Substitutions in a nanobody against a DUF3152 domain-containing protein

The target is a DUF3152 domain-containing protein from Actinomycetes.

Target sequence: MVLATGGVLAGAPLFSGVSDRGALPVDVDQPRRPDAQVGPGLVGAQPVHPGAVVKRKEPRAVPEAGSGEFEVAAAPDLLPGSADVAYTVEVERPLPFTPAEVAREVEATLRDPRSWGGRLGVTLRRVEARPGLRILLATPATTDALCAPLDTAGRVSCRNGPLVVLNAVRWASAVPWYADAVSSYRTYVVNHEVGHALGRPHQRCPGPGSPAPVMQQQTYGLQGCRRSVWPSPAEVGGS

Starting nanobody, numbered sequentially along the chain: DVQLVESGGGLVQPGGSLRLSCAASESISSDTVMAWYRQGPGEQRELVAVIAAGNKLIYADSVKGRFTISRDNAKNMVYLLMSNLRPEDTAVYYCNRLGYKPWGQGTQVTVSS

Structure prediction before any mutation:
């Protein structure tokens, strides 16, 4: 945990306010000098065969609003104190995702050695009761309500105190620059929002062509960076 | 657990007004996210109004301009002032700390001509 010297702390970190208050999350002045022409010509975004049919699954339809009731994914019991962070994975009814499938994806991300747990030496374990952190997959309306006063406009996820709130539209469809890799977007958003729970501040793209920090707000854009879904070395070392 | 007791429902004519109250057993503060939901017969519970951190207010489109959520933290109370009521507002209304259990028993609002 980083000591917030002189920082403004709301009693509930409902805000991403510590990182958003003095932060300029849209402050992208790092790349203002470079000749960006090298980055845009690189491989990756261009369809090789414009006439080829991209065969991908249609995104699941996500209702705008739900019931406010969350179903908890089943998990093995943990002994008290056996993990630094005990978390639940929960899905709002009637979203078209089962708690079990969402929990498998979230857990796969958080157990990966490249995620915060492995990088910071913090144990995160999924439970079904008495969590310190609740990871909620929610409809846009419920996300907006839980993330207030942050304006999520039905399009982004957030951290609100003990809640990580994942927007189900983004879970289903990602954003355009992740459209061919929705599972990668899910990895990104889980790491990003859990990063807030672990006290990690927003970051900016460090320069065109660089991997985006996972704490960059990639849902709003890449700002010249390449998409990247794991904490960067700088994000692990920085306090 | 926070216990929530809703009250103030009743029978009202179209165009009428009601004020719903929600008493919380634990302290509610300006950082606590409180919401009103409603559930009509055979329907799923739907969000009506939110009062969130920083006193940010969010309303369902169907009630904007007619309903007002407020709170009195000294009394641990949340209110829903309902104006210009319509038959489609007929439902059981529930107060809840958004994202948490348990739910209260609710209070019935019936709007009939």

Every structure and every effect on binding described here was computed by prediction, and none was measured.

1. I28L was predicted to be harmless. Binder position 28, in CDR1, had no consistent contact with the target as either isoleucine or leucine. Elsewhere, the binder's L98 gained a contact with target T142, and its W103 lost one with target E69. Exchanging similar side chains away from the interface probably mattered little, and the starting nanobody remained the working design.

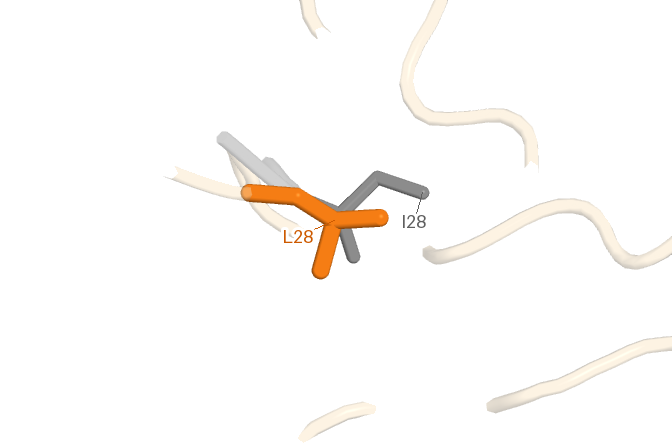
I28L, with no target residue near enough to draw; close-ups show the old side chain in gray, the new one in orange and target residues in blue. Only one of the repeated predictions is pictured each time, with dashes for its possible hydrogen bonds; the text follows the consensus of the predictions, so the two can differ.

2. D31M, V33Y and Y100K together were strongly disfavored by the calculation. In the binder's CDR1, D31 had made no lasting contact and V33 had only grazed target A145 and N160. Y100, in CDR3, had lain at the edge of target R134, P162 and L163. The variant could not be placed reliably on the target. Tyrosine may have crowded position 33, or lysine may have been repelled by R134, but the effects could not be separated.

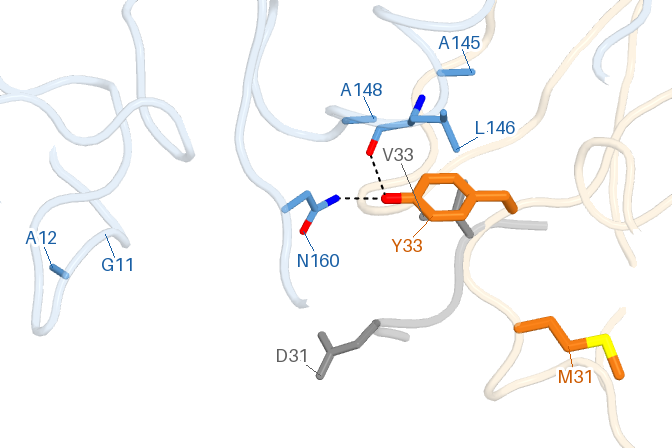
V33Y and D31M, with target residues including A145, L146, A148 and N160.

3. V50M, L98F and G99Q were predicted to destabilize the complex greatly. The binder's V50, in CDR2, had rested on target A145. In CDR3, L98 had covered A145 and L146 of the same target helix, and the G99 backbone had hydrogen-bonded to target R134. No dependable binding mode emerged for the variant. All three substitutions added bulk at existing contacts, so crowding was a plausible cause.

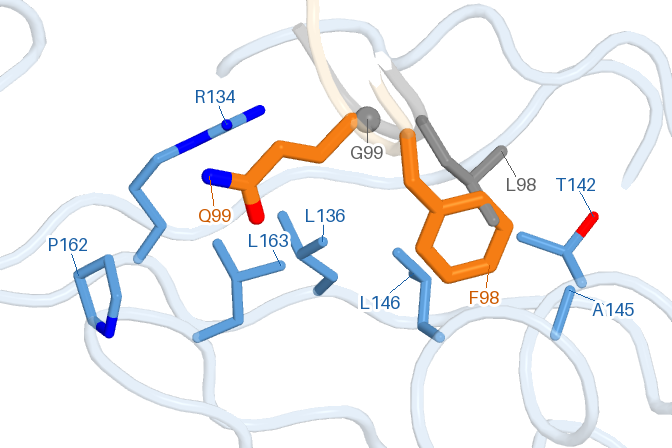
G99Q and L98F laid onto the earlier pose, with target residues including R134, L136, A145 and L146.

4. The design with D31T, A52V and L98F was predicted to bind much worse. Binder D31 had been clear of the target, A52 in CDR2 had skimmed target A145 and A148, and L98 had lain against the target helix. The variant's position was uncertain. L98F had now appeared in two poor designs, which cast suspicion on the large ring, although it was never tested alone.

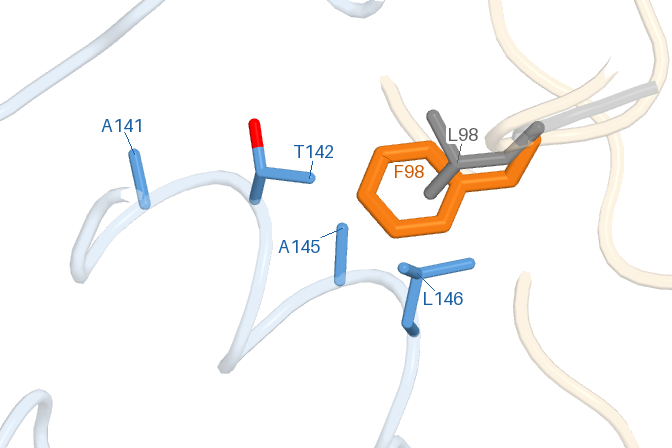
L98F laid onto the earlier pose, with target A141, T142, A145 and L146.

5. Y100R alone was expected to hurt badly. The binder's tyrosine had made only glancing contact with target R134, P162 and L163, yet with arginine the model found no convincing placement. A positive charge close to R134 and two nonpolar residues may have been unwelcome. Even a position with little contact can restrict which side chains fit.

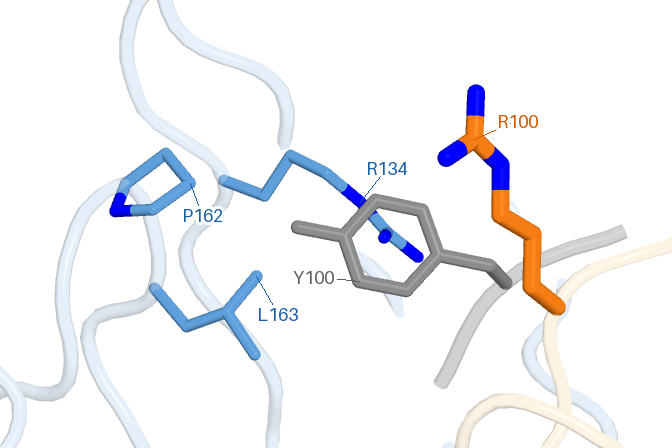
Y100R laid onto the earlier pose, with target R134, P162 and L163.

6. V50L was predicted to be very harmful. The binder's valine had sat against target A145, and the leucine variant had no trustworthy arrangement on the target. Leucine is also hydrophobic but reaches farther. Because an alanine on a helix offers little more than a methyl group above a firm backbone, the extra length may have held the two surfaces apart.

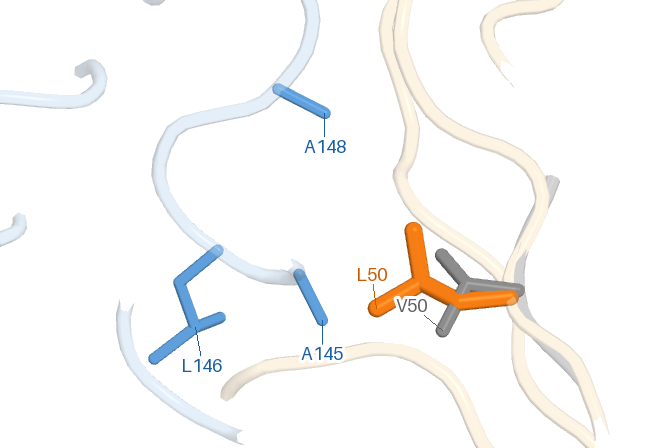
V50L laid onto the earlier pose, with target A145, L146 and A148.

7. V33A was disfavored by the calculation, though less severely. Binder V33 had only brushed target A145 and N160, but the alanine variant could not be positioned with confidence. Those light contacts did not readily explain the loss; alanine may have left a gap or given CDR1 less support. The starting nanobody was still the working design.

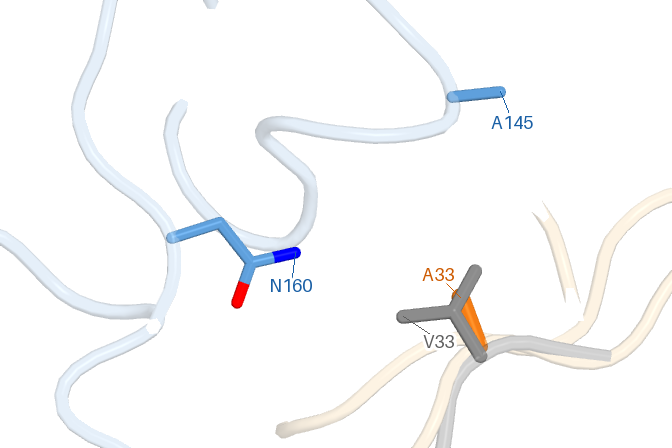
V33A laid onto the earlier pose, with target A145 and N160.

8. G99A was predicted to stabilize the complex greatly. Alanine kept the backbone hydrogen bond from binder position 99 to target R134 and added contacts with target F70 and L146. The new methyl group probably filled a small hydrophobic space, and it may also have made CDR3 less flexible. Further contacts appeared between binder R45 and target E69, binder L47 and target S67, and binder A52 and target A145. This became the working design.

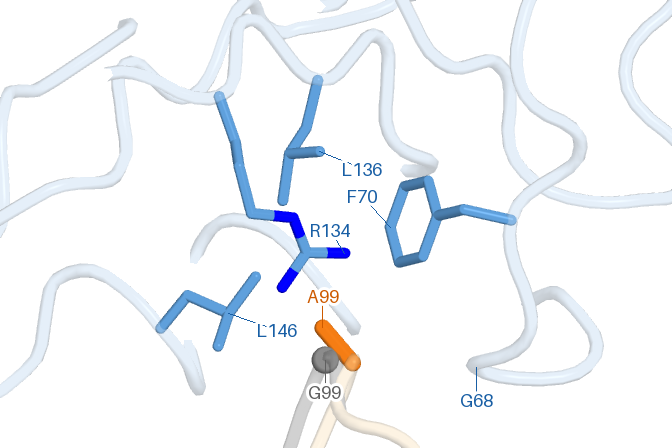
G99A, with target G68, F70, R134, L136 and L146.

9. L98K was strongly disfavored. In the working design, binder L98 had leaned on target L146, whereas the lysine variant had no reliable placement. Bringing a charged group against a nonpolar helix face costs it water without supplying a partner, which was a likely reason for the result.

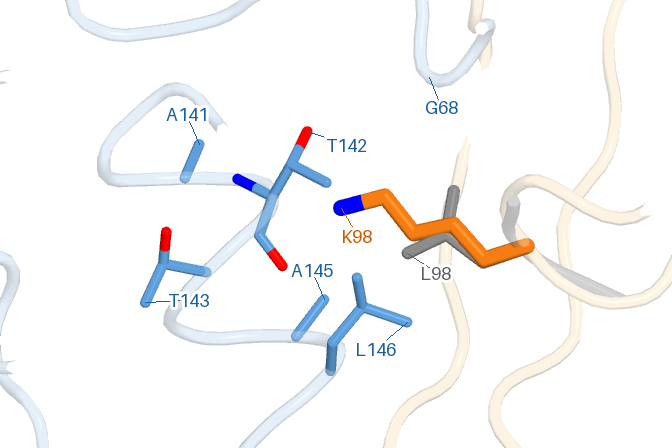
L98K laid onto the earlier pose, with target residues including T142, A145 and L146.

10. L98V was predicted to bind better. Valine kept the contact with target L146, and the binder shifted on the target. In the framework, L47 gave up its contact with target S67 and formed a backbone-to-backbone hydrogen bond with target G66. Binder Y37 gained contact with S67 but lost a hydrogen bond to the target's G68 backbone, while binder R45 lost its close packing with E69. The shorter hydrophobic side chain may have let the nanobody settle into a better overall fit. L98V joined G99A in the working design.

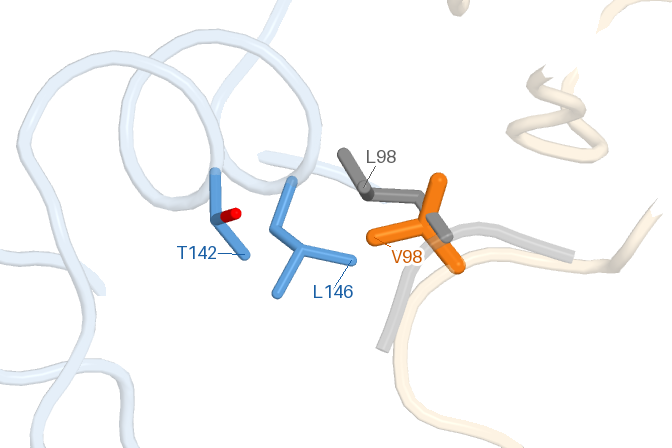
L98V, with the old binder laid onto the new pose and target T142 and L146 drawn.

11. I28L, V33P and I58M together were favored by the calculation. Binder L28 stayed out of the interface. P33 touched target L146 as well as the A145 that valine had been contacting, and M58, in CDR2, added target A141 to isoleucine's D144 and A145. Binder A53, V98 and A99 also picked up contacts with target A148, A145 and F70, respectively. A compact proline and a flexible methionine may have covered the helix more fully, though neither could be credited alone. All three substitutions were carried into the working design.

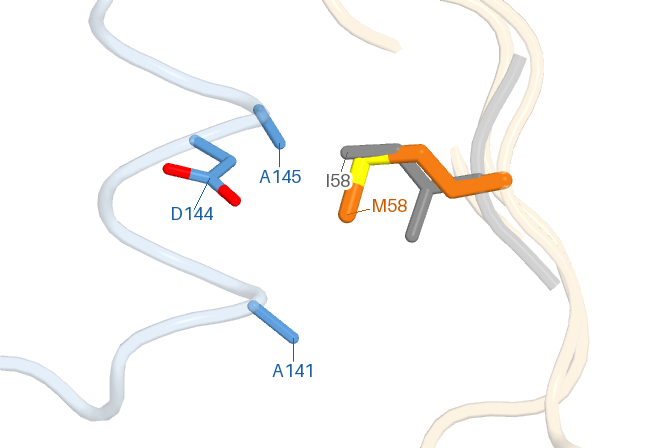
I58M, with target A141, D144 and A145.

12. Y100W was expected neither to help nor to hurt. Tryptophan lost the tyrosine's faint contacts with target R134, P162 and L163, and binder P33 lost its hold on target A145 and L146. Meanwhile, binder K101 formed a salt bridge with target E90 and a hydrogen bond to the target's F70 backbone, but came near the like charge of R134. The gains and losses may have canceled, and Y100 was retained.

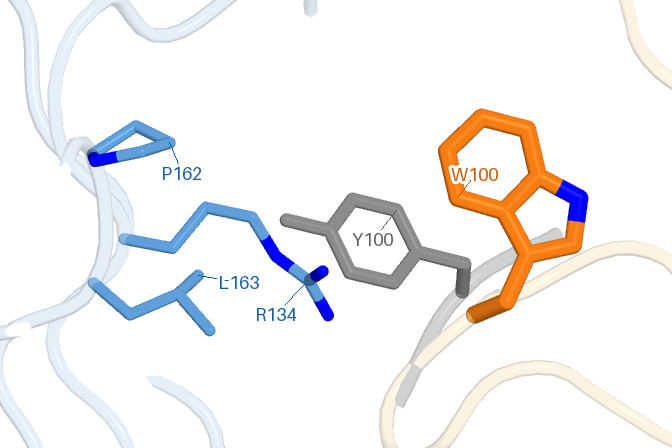
Y100W, with target R134, P162 and L163.

13. P33A, A52R and Y100N were predicted to be highly harmful. Binder P33 had rested on target A145 and L146, A52 on A145, and Y100 had lain loosely beside target R134, P162 and L163. The variant's placement was unresolved. Alanine at 33 had already been disfavored in design 7, but a long, charged arginine against the helix or the loss of the aromatic ring could also have contributed.

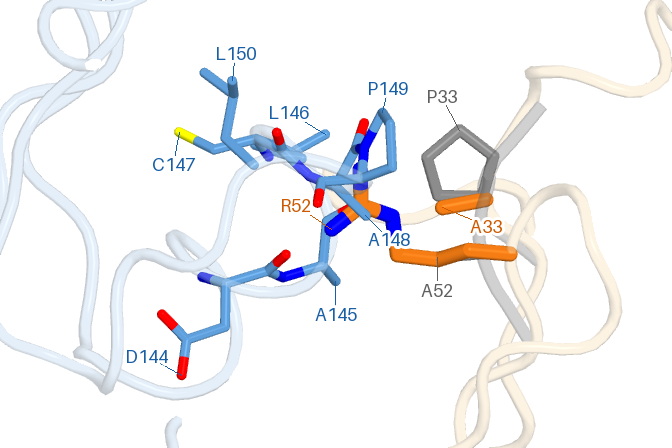
A52R and P33A laid onto the earlier pose, with target residues including D144, A145, L146 and A148.

14. D31K was predicted to leave binding about the same. Neither aspartate nor lysine at this CDR1 position kept a contact with the target. Tolerance of a full charge reversal suggested a side chain facing solvent. The working design kept D31.

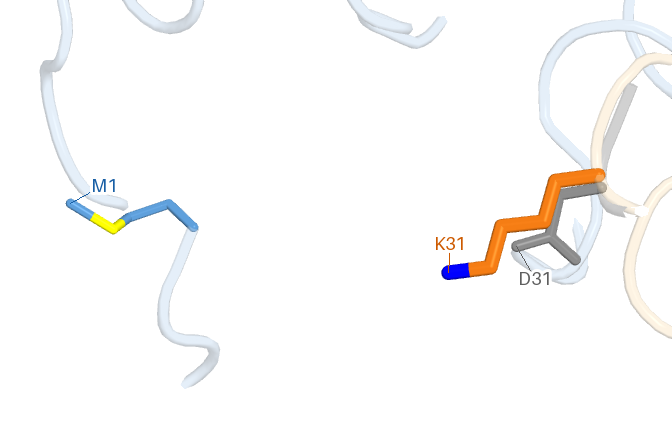
D31K, with target M1.

15. The combination of P33L, G54Y and Y100F was predicted to bind far worse. Binder P33 had fitted against target A145 and L146, G54 in CDR2 had just reached target P149, and Y100 had been marginal to the interface. The model could not settle on a position for the variant. Added bulk at 33 or 54 may have obstructed the approach, although loss of the tyrosine hydroxyl could not be ruled out.

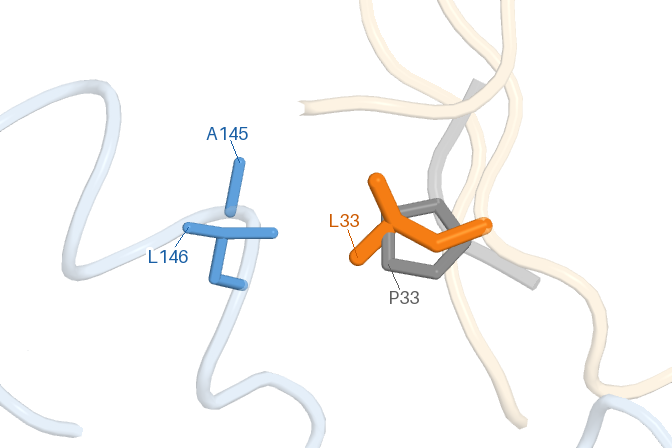
P33L, with target A145 and L146.

16. A99V was predicted to destabilize the complex severely. Binder V99 kept alanine's contacts with target F70 and L146 and the backbone hydrogen bond to R134, and it also reached target L136. The contacts alone therefore did not explain the result. A branched side chain may have overfilled the space or strained the CDR3 backbone, a reminder that an added contact need not mean a better fit. A99 stayed.

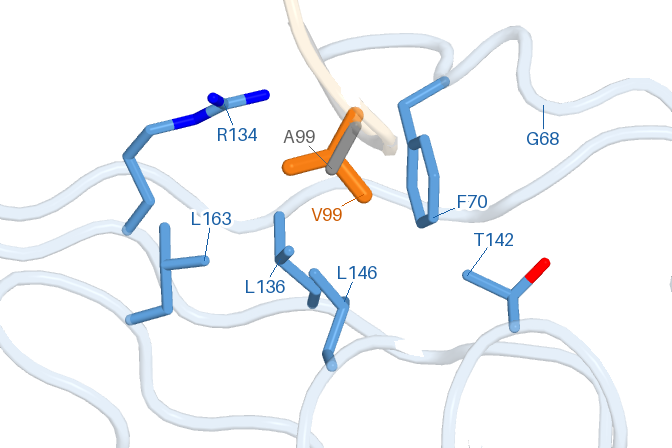
A99V, with target residues including F70, R134, L136 and L146.

17. D31G was predicted to be harmless. Binder position 31 again had no persistent target contact. As with lysine, the result suggested that this side chain contributed little, and the working design was unchanged.

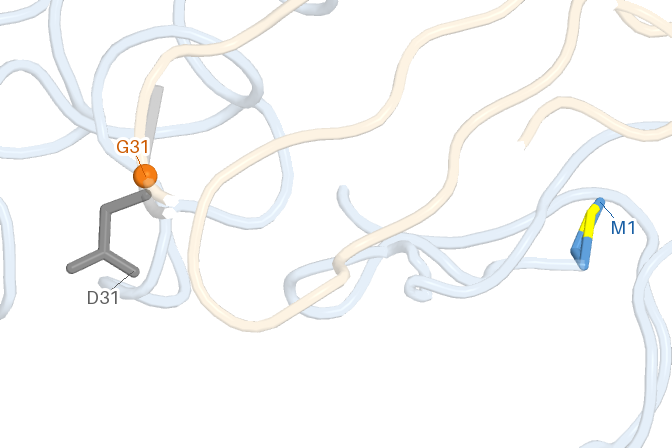
D31G, with target M1.

The best design overall was design 11, carrying I28L, V33P, I58M, L98V and G99A. It was predicted to bind far better than the starting nanobody, with a confidently modelled interface.

Final sequence: DVQLVESGGGLVQPGGSLRLSCAASESLSSDTPMAWYRQGPGEQRELVAVIAAGNKLMYADSVKGRFTISRDNAKNMVYLLMSNLRPEDTAVYYCNRVAYKPWGQGTQVTVSS

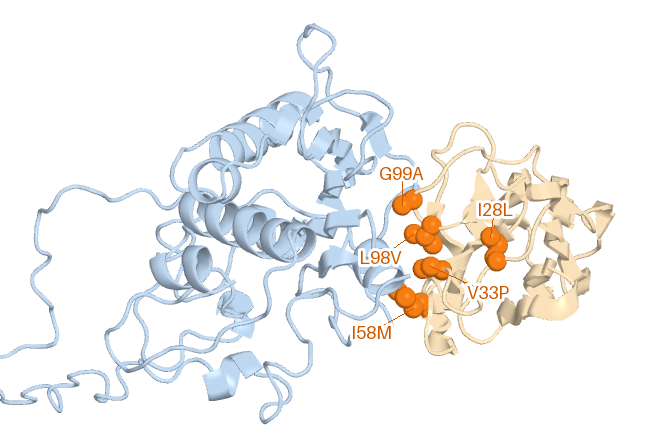
The whole final complex, with the target in pale blue, the binder in pale orange and side chains that differ from the start as orange spheres.

For this target, the predictions favor a close, mostly nonpolar fit around the helix bearing A145 and L146. Binder P33, V50, A52, M58 and V98 covered that helix, while A53 and K56 met target A148 just beyond it. Valine was preferred to leucine at both 50 and 98. Proline at 33 and methionine at 58 were favored as part of a combination. At 99, alanine was preferred to both glycine and valine, placing a methyl group against target F70 and L146 while its backbone bonded to R134.

The framework carried the rest of the modelled interface. Binder Y37 lay on target S67 and G68, L47 met A65 and bonded to the G66 backbone, and R45 formed a salt bridge with E69. None of these binder residues was varied. Position 100 accepted tyrosine or tryptophan, and the single substitutions at 28 and 31 made little difference. The predictions argue against lengthening the side chain at 50, going beyond alanine at 99, shrinking 33 to alanine, or placing a positive charge at 98 or 100.